# Minibinder design against holo-[acyl-carrier-protein] synthase

The target is holo-[acyl-carrier-protein] synthase from Myxococcia.

Target sequence: MRGIGTDIVDVRRLSRSMRRQASFVEMVFSENERRFCDAQPRPDRHYAARFAAKEAFLKALGMGVFGGVALREIEVVREPGGASLLRLGPTAAAALRQAGGDHPLLSLSHQREMALAFVVVP

Starting minibinder sequence: SNGLSRKEKLKRFIDRILQGKVFMSVDGDVPDEALISALKILLSFFGIEEKEEYIELKKELEKAAKKARKSGDEEIAAQLEFIVKILEKLIKQ

Co-folded model of the target and the binder:
Amino acid sequence: MRGIGTDIVDVRRLSRSMRRQASFVEMVFSENERRFCDAQPRPDRHYAARFAAKEAFLKALGMGVFGGVALREIEVVREPGGASLLRLGPTAAAALRQAGGDHPLLSLSHQREMALAFVVVP
Amino acid sequence: SNGLSRKEKLKRFIDRILQGKVFMSVDGDVPDEALISALKILLSFFGIEEKEEYIELKKELEKAAKKARKSGDEEIAAQLEFIVKILEKLIKQ
């Protein structure tokens, strides 16, 4: 086990941030993530879950406040069976390998106006 | 983890925080109920599930937080203090 991170996101606060900053969504979420979230009945819940997952991943690596990995590189992907997993761009993948990790495990949930993510790096 | 003594489980959790390998964060205004639920899930990965264990953990985290502050390890100290605050609320439930 290399690390574990968790992040809890207030959906309404994230939604306000997204509306307030026009470029925020493009900077944080990949094109694929935006298409998925925008197709949902409550897009803000799905955006919040993805934001939590990205933060939880960085925390699992001990990198949260030090940066160097763009959040859009930490992509949440929905598999055909409905599962969610992380797909990593080059910088994120390098950071994972440097931490000695290989396959991050993701768990997402949301309830009411909150999203929760757990990321485990075995 | 169920094969470990209480003291060993608590030490594992604290050591992982000190190593920067366990981290809990919040973005925005989050109700205490959500904070408590997330902490319970996090602690369950370490086999820490009983009220008596939470009480002992709080004492050990407070000691670790004071030591981290004196050593100038501000980020680790803040993380430990944050968990203590949530744990206080969990214990009072």
């Amino acid at each position: 086990m290399r690390g574990i991170g968790t992040d809890i996101v207030d959906v309404r606060r994230l939604s306000r941030s997204m509306r307030r900053q026009a470029s925020f969504v493009e900077m944080v979420f990949s094109e694929n993530e935006r298409r998925f979230c925008d197709a949902q009945p409550r897009p803000d819940r799905h955006y919040a879950a993805r934001f939590a997952a990205k933060e939880a991943f960085l925390k699992a690596l001990g990198m949260g406040v030090f940066g160097g990995v763009a959040l859009r590189e930490i992509e949440v992907v929905r598999e055909p069976g409905g599962a969610s997993l992380l797909r990593l761009g080059p910088t994120a993948a390098a950071a994972l390998r440097q931490a000695g990790g290989d396959h991050p495990l993701l768990s997402l949930s949301h309830q009411r106006e909150m999203a929760l993510a757990f990321v485990v790096v075995p | 983890s169920n094969g470990l003594s209480r003291k060993e489980k608590l030490k594992r959790f604290i050591d992982r925080i000190l190593q920067g390998k366990v981290f809990m964060s919040v973005d925005g205004d989050v109700p205490d109920e959500a904070l408590i639920s997330a902490l319970k899930i996090l602690l369950s990965f370490f086999g820490i599930e009983e009220k008596e264990e939470y009480i002992e953990l709080k004492k050990e985290l407070e000691k670790a937080a004071k030591k981290a502050r004196k050593s100038g390890d501000e980020e680790i100290a803040a993380q430990l203090e944050f968990i203590v605050k949530i744990l206080e609320k969990l214990i009072k439930q």

All structures and changes in binding described here are computational predictions, and none has been measured.

## The binder's strand

The first variant, D27K, is a poorer predicted binder than the starting design. Binder Asp27 lies on a strand that pairs with the target's, forming backbone hydrogen bonds to target Ile8 and Asp10 and resting against Val9. With lysine, the model cannot place the binder reliably. One possible cause is that the new positive charge is repelled by target Arg13 nearby.

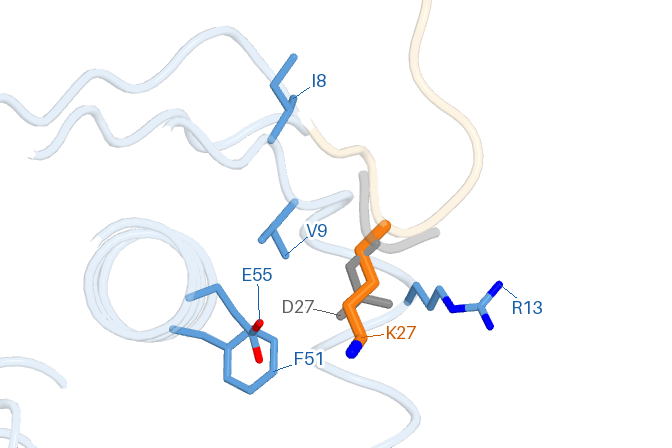
Close-up of D27K near target Ile8, Val9 and Arg13, with the old side chain in gray, the new one in orange and target residues in blue. Dashes in these pictures mark polar contacts in a single prediction; some don't hold up in repeat predictions, and the text doesn't count them.

S25N, on the same strand, also underperforms in silico. Binder Ser25 pairs through its backbone with target Thr6 and Ile8 and also hydrogen-bonds to Asp7. The asparagine variant has no dependable modelled arrangement, but the result suggests that a small hydroxyl fits here more easily than a longer amide.

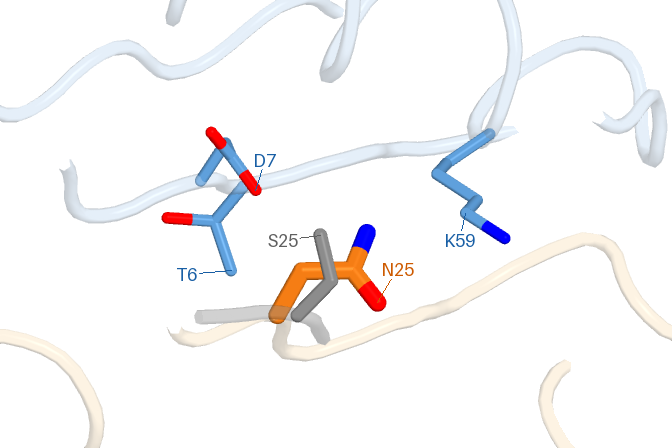
Close-up of S25N with target Thr6, Asp7 and Lys59.

## Side chains of the second helix and strand

E33D, in the binder's second helix, leaves predicted binding about the same. Glu33 has no consistent contact with the target, whereas the shorter aspartate forms a salt bridge with target Arg112. That arginine sits in a loop, where competition from water may make an ion pair worth little. The substitution is not kept.

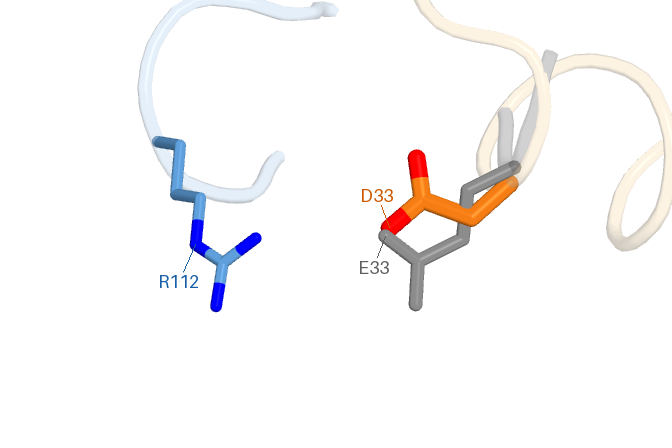
Close-up of E33D with target Arg112.

Back on the strand, M24I performs about as well in silico as the starting design. Binder Met24 lies against target Thr6. Isoleucine is also hydrophobic and generally suits strands, but its contacts are uncertain because the complex is not modelled with confidence. Methionine stays.

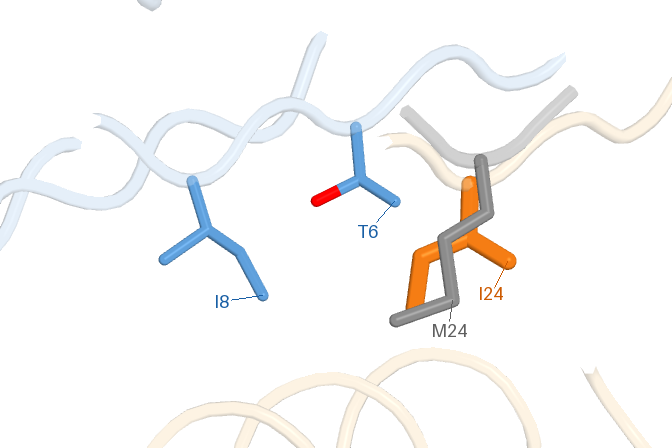
Close-up of M24I with target Thr6 and Ile8.

The I41V variant is expected to be neither a stronger nor a weaker binder. Valine preserves the contact that binder Ile41 makes from the second helix to target Phe118, and elsewhere binder Ser25 gains a hydrogen bond to target Lys59. Isoleucine's extra carbon seems dispensable, and the starting design remains the running best.

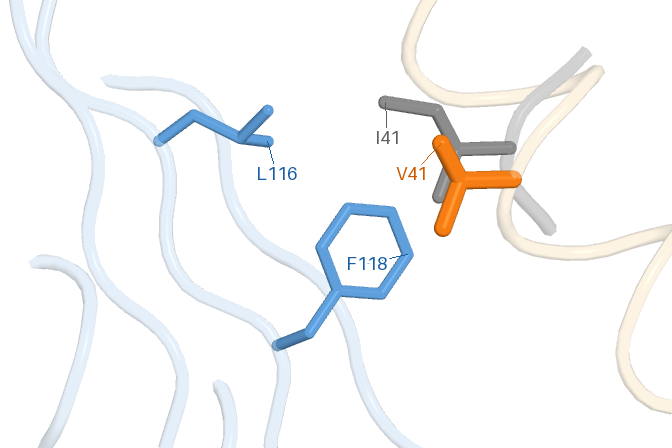
Close-up of I41V with target Leu116 and Phe118.

## Around the target's N-terminal strand

Together, R16H and A38I are predicted to destabilize the complex. Arg16, in the binder's first helix, hydrogen-bonds to the backbone of target Met1, while Ala38, in the second, sits against target Ile8. The variant yields no trustworthy structure. Histidine may fall short of that backbone, or isoleucine may crowd a space suited to alanine, but the two effects cannot be separated.

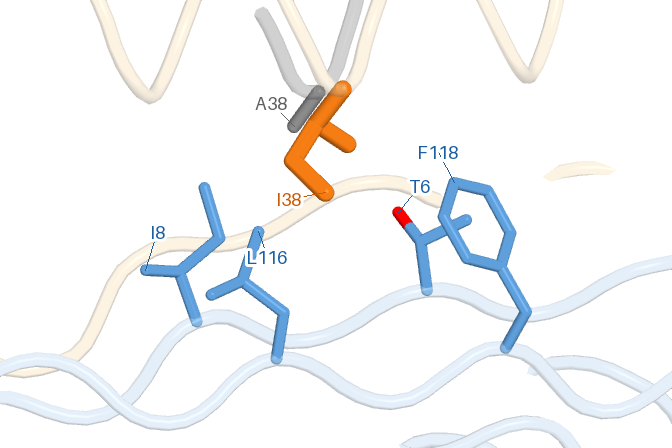
Close-up of A38I with target Thr6, Ile8, Leu116 and Phe118.

Pairing R16M with K21F gives a poorer predicted binder. Methionine cannot donate the side-chain hydrogen bond available to Arg16. Binder Lys21, in the loop before the strand, rests on target Arg2 and makes a backbone hydrogen bond with Ile4, an arrangement that a bulky ring might disturb. With the binder's placement unresolved, this variant cannot assign the loss to either substitution.

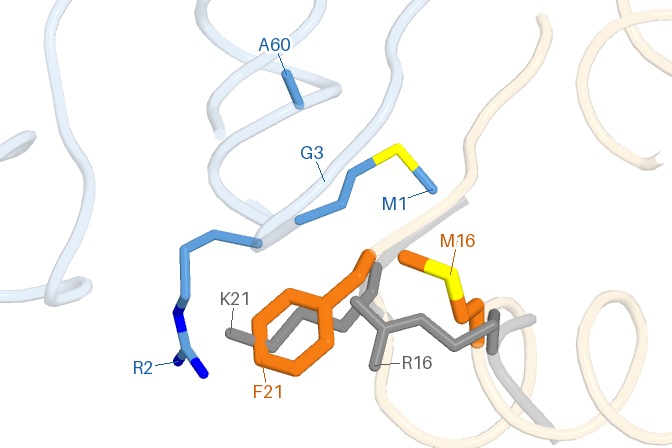
Close-up of K21F and R16M with target Met1, Arg2, Gly3 and Ala60.

F23Y makes little difference to predicted binding. Binder Phe23 joins the strand pairing at target Ile4 and Thr6 and leans against Lys59. Tyrosine retains the aromatic ring, which may be why it is tolerated, although the model is too uncertain to locate the added hydroxyl. The running best is still the starting design.

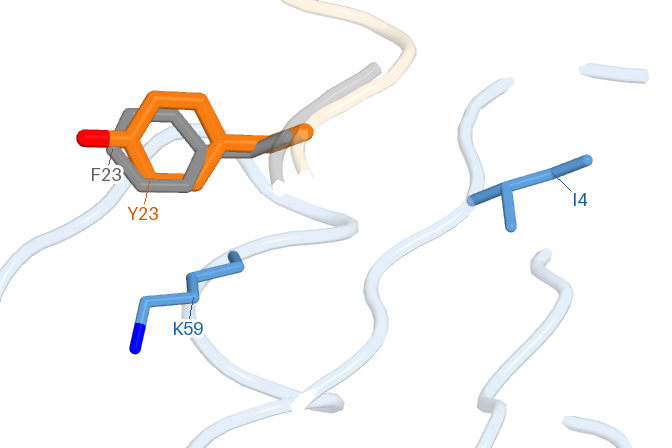
Close-up of F23Y with target Ile4 and Lys59.

## The second helix and the loop before it

Combining E33D with I41K outperforms the starting design in silico. Binder Asp33 again forms a salt bridge with target Arg112. Lys41 keeps the contact with target Phe118 and adds a hydrogen bond to Ser107, as suits a long hydrocarbon chain with a polar tip. Elsewhere, binder Leu42 gains contact with Phe118, and binder Arg16 loses its bond to target Met1.

Because E33D alone was neutral, the lysine is the likelier contributor, though it is never tested without Asp33. Both substitutions are carried forward in the new running best.

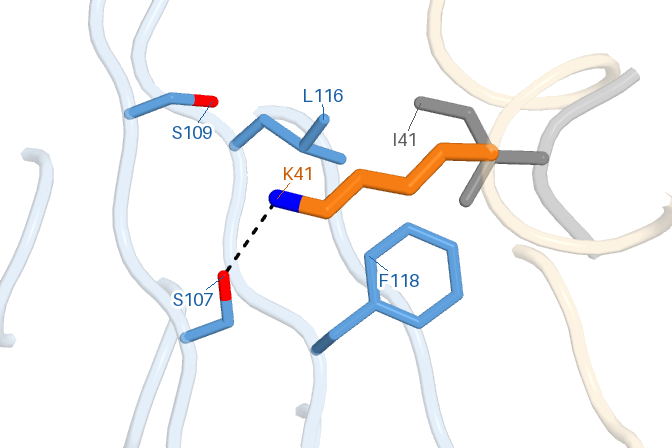
Close-up of I41K with target Ser107, Ser109, Leu116 and Phe118.

Against this new running best, D33N is expected to bind about equally well. The neutral amide gives up the salt bridge to target Arg112 and only grazes Gln111. Since neither adding nor removing this ion pair has a clear effect, it appears to contribute little. Asp33 is retained.

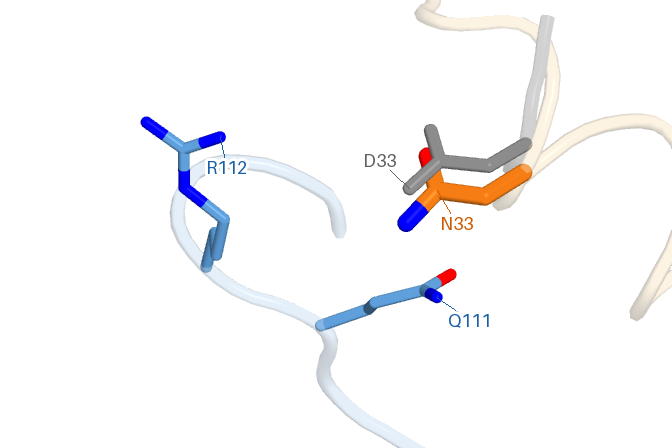
Close-up of D33N with target Gln111 and Arg112.

L42I is predicted to destabilize the complex. In the running best, binder Leu42 nestles against target Phe118, and with isoleucine the binder has no well-defined position. The two side chains are equal in size, so the cost may come from branching closer to the backbone, which alters the fit and is less favorable in a helix.

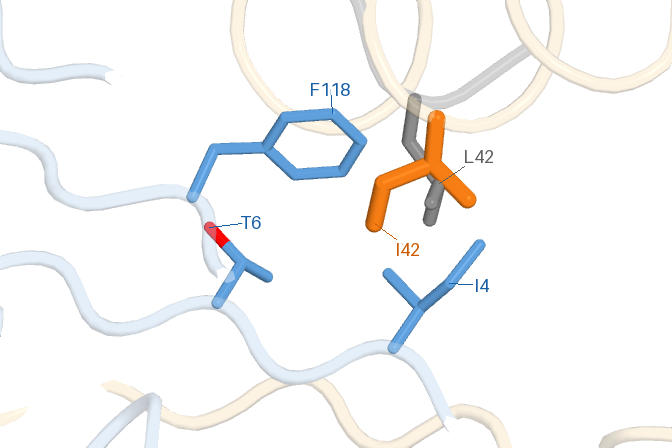
Close-up of L42I with target Ile4, Thr6 and Phe118.

The D29L variant is expected to be a weaker binder. Asp29, in the loop joining the binder's strand to its second helix, makes a backbone hydrogen bond to target Asp10. Leucine could in principle make the same bond, so that contact does not explain the loss, and the new model is unreliable. Aspartate may help shape the turn.

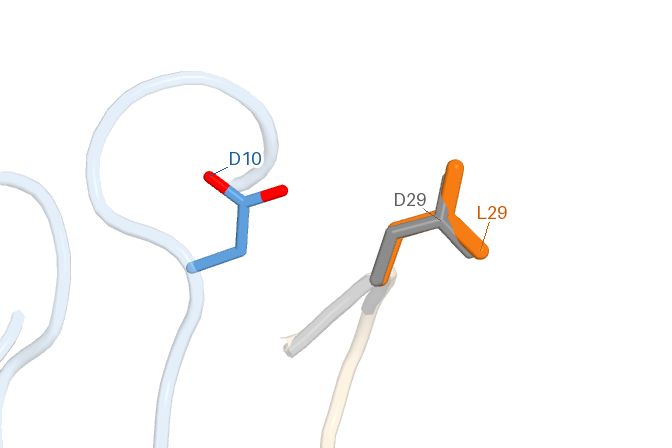
Close-up of D29L with target Asp10.

L42F underperforms the running best in silico by a wide margin. It puts a rigid ring where binder Leu42 meets target Phe118, and no convincing complex emerges. Taken with L42I, this suggests a closely fitted site where hydrophobicity is not enough and leucine's size and shape both matter.

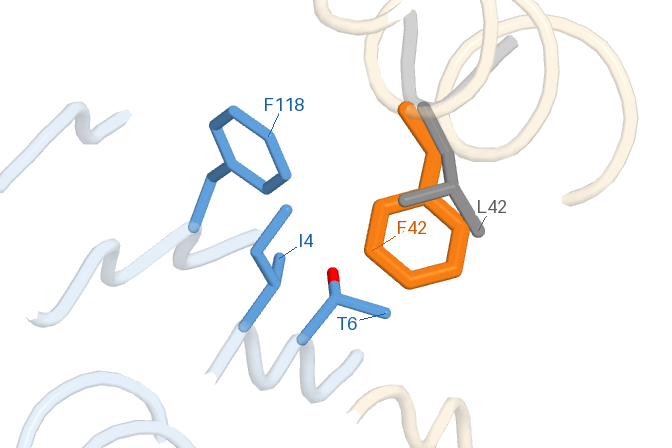
Close-up of L42F with target Ile4, Thr6 and Phe118.

F45K makes a poorer predicted binder. Binder Phe45, near the end of the second helix, covers a nonpolar patch of target Met1, Ile4 and Val120. The lysine variant cannot be positioned with any certainty. It probably loses the ring's broad contact while bringing a charge to a patch that lacks a polar partner like the one Lys41 finds.

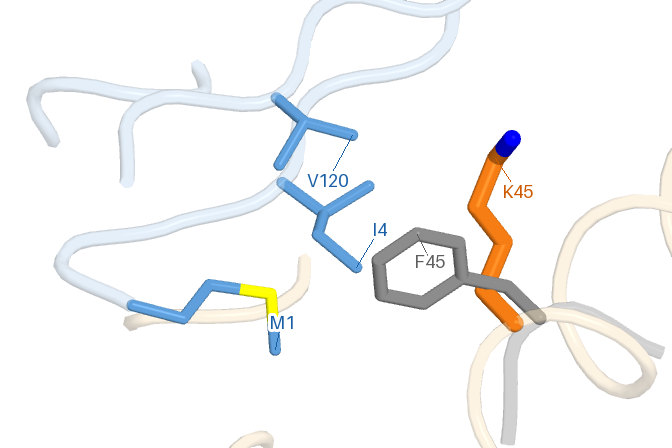
Close-up of F45K with target Met1, Ile4 and Val120.

A34I is expected to be a much stronger binder than the running best. Binder Ala34, early in the second helix, only brushes target Ile8, Gln111 and Met114. Isoleucine fits against all three and also reaches Arg112 and Leu116, apparently filling a largely hydrophobic hollow that alanine left open. Binder Ala38 loses its contacts with target Ile8 and Leu116, so the larger side chain may be taking over that surface. A34I joins the running best.

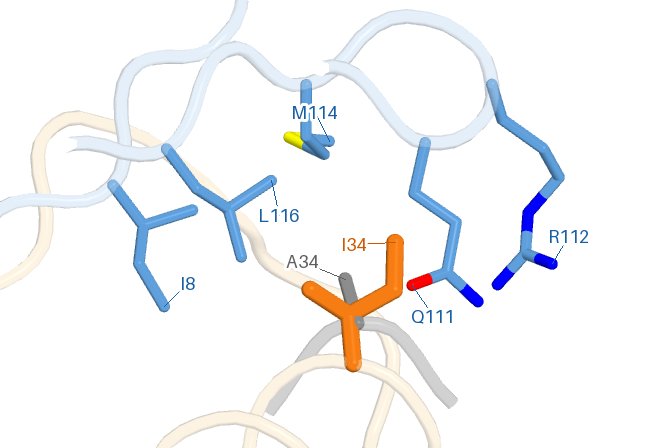
Close-up of A34I with target Ile8, Gln111, Arg112, Met114 and Leu116.

## The first helix

R16M, now made alone, is predicted to stabilize the complex. In the running best, binder Arg16 once more hydrogen-bonds to the backbone of target Met1. Methionine trades that bond for nonpolar contact with the same residue, which may be worth more than a polar bond at the chain's end. The result casts suspicion on K21F in the earlier pair, although the rest of the binder has changed since then. R16M is kept.

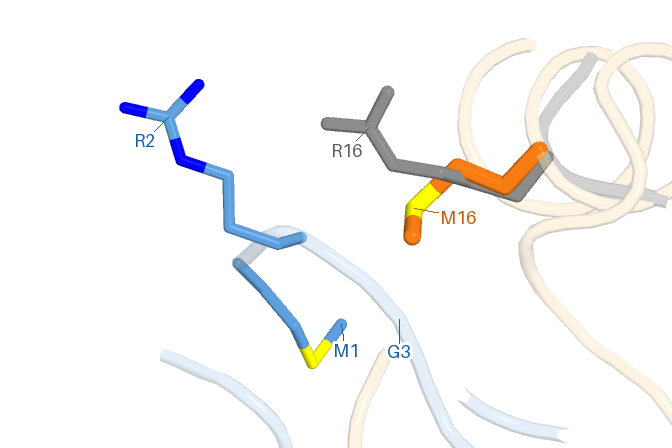
Close-up of R16M with target Met1, Arg2 and Gly3.

## The complete interface

The best design overall carries R16M, E33D, A34I and I41K. It is a far better predicted binder than the starting design, and its interface is modelled with confidence.

Final sequence: SNGLSRKEKLKRFIDMILQGKVFMSVDGDVPDDILISALKKLLSFFGIEEKEEYIELKKELEKAAKKARKSGDEEIAAQLEFIVKILEKLIKQ

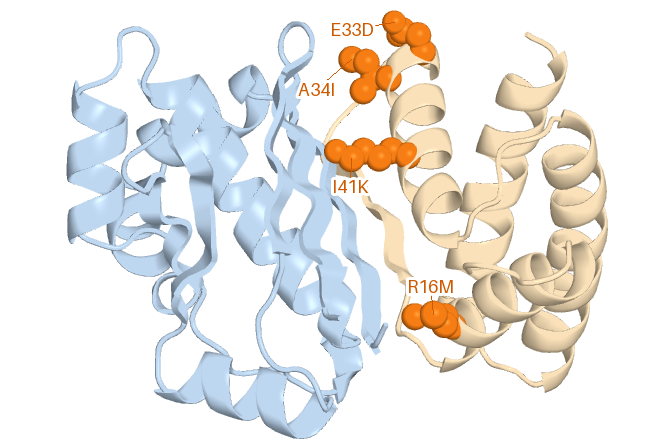
The whole final complex, with the target in pale blue, the binder in pale orange and the side chains that differ from the start as orange spheres.

## What this target wants

The predictions favor a binder that pairs with the target's N-terminal strand, using the backbone of binder residues 21, 23, 25 and 27 to meet target Ile4, Thr6, Ile8 and Asp10. Along this stretch they favor an aromatic ring at 23 against target Lys59, a small hydroxyl at 25 beside target Asp7, and aspartate at 27, which forms a salt bridge with target Arg13 in the final model.

They also favor a helix that covers the neighboring hydrophobic surface. The clearest gain comes from isoleucine at binder position 34, among target Ile8, Met114 and Leu116. Leucine at 42 and phenylalanine at 45 both meet target Ile4 in the final model, while lysine at 41 appears to suit the boundary between target Phe118 and Ser107. In the first helix, methionine at 16 is preferred against target Met1. The charge at binder position 33 seems optional.

The predictions argue against lysine at binder positions 27 or 45, asparagine at 25, leucine at 29, and isoleucine or especially phenylalanine at 42. R16H, A38I and K21F deserve caution, though each underperforms only as part of a pair.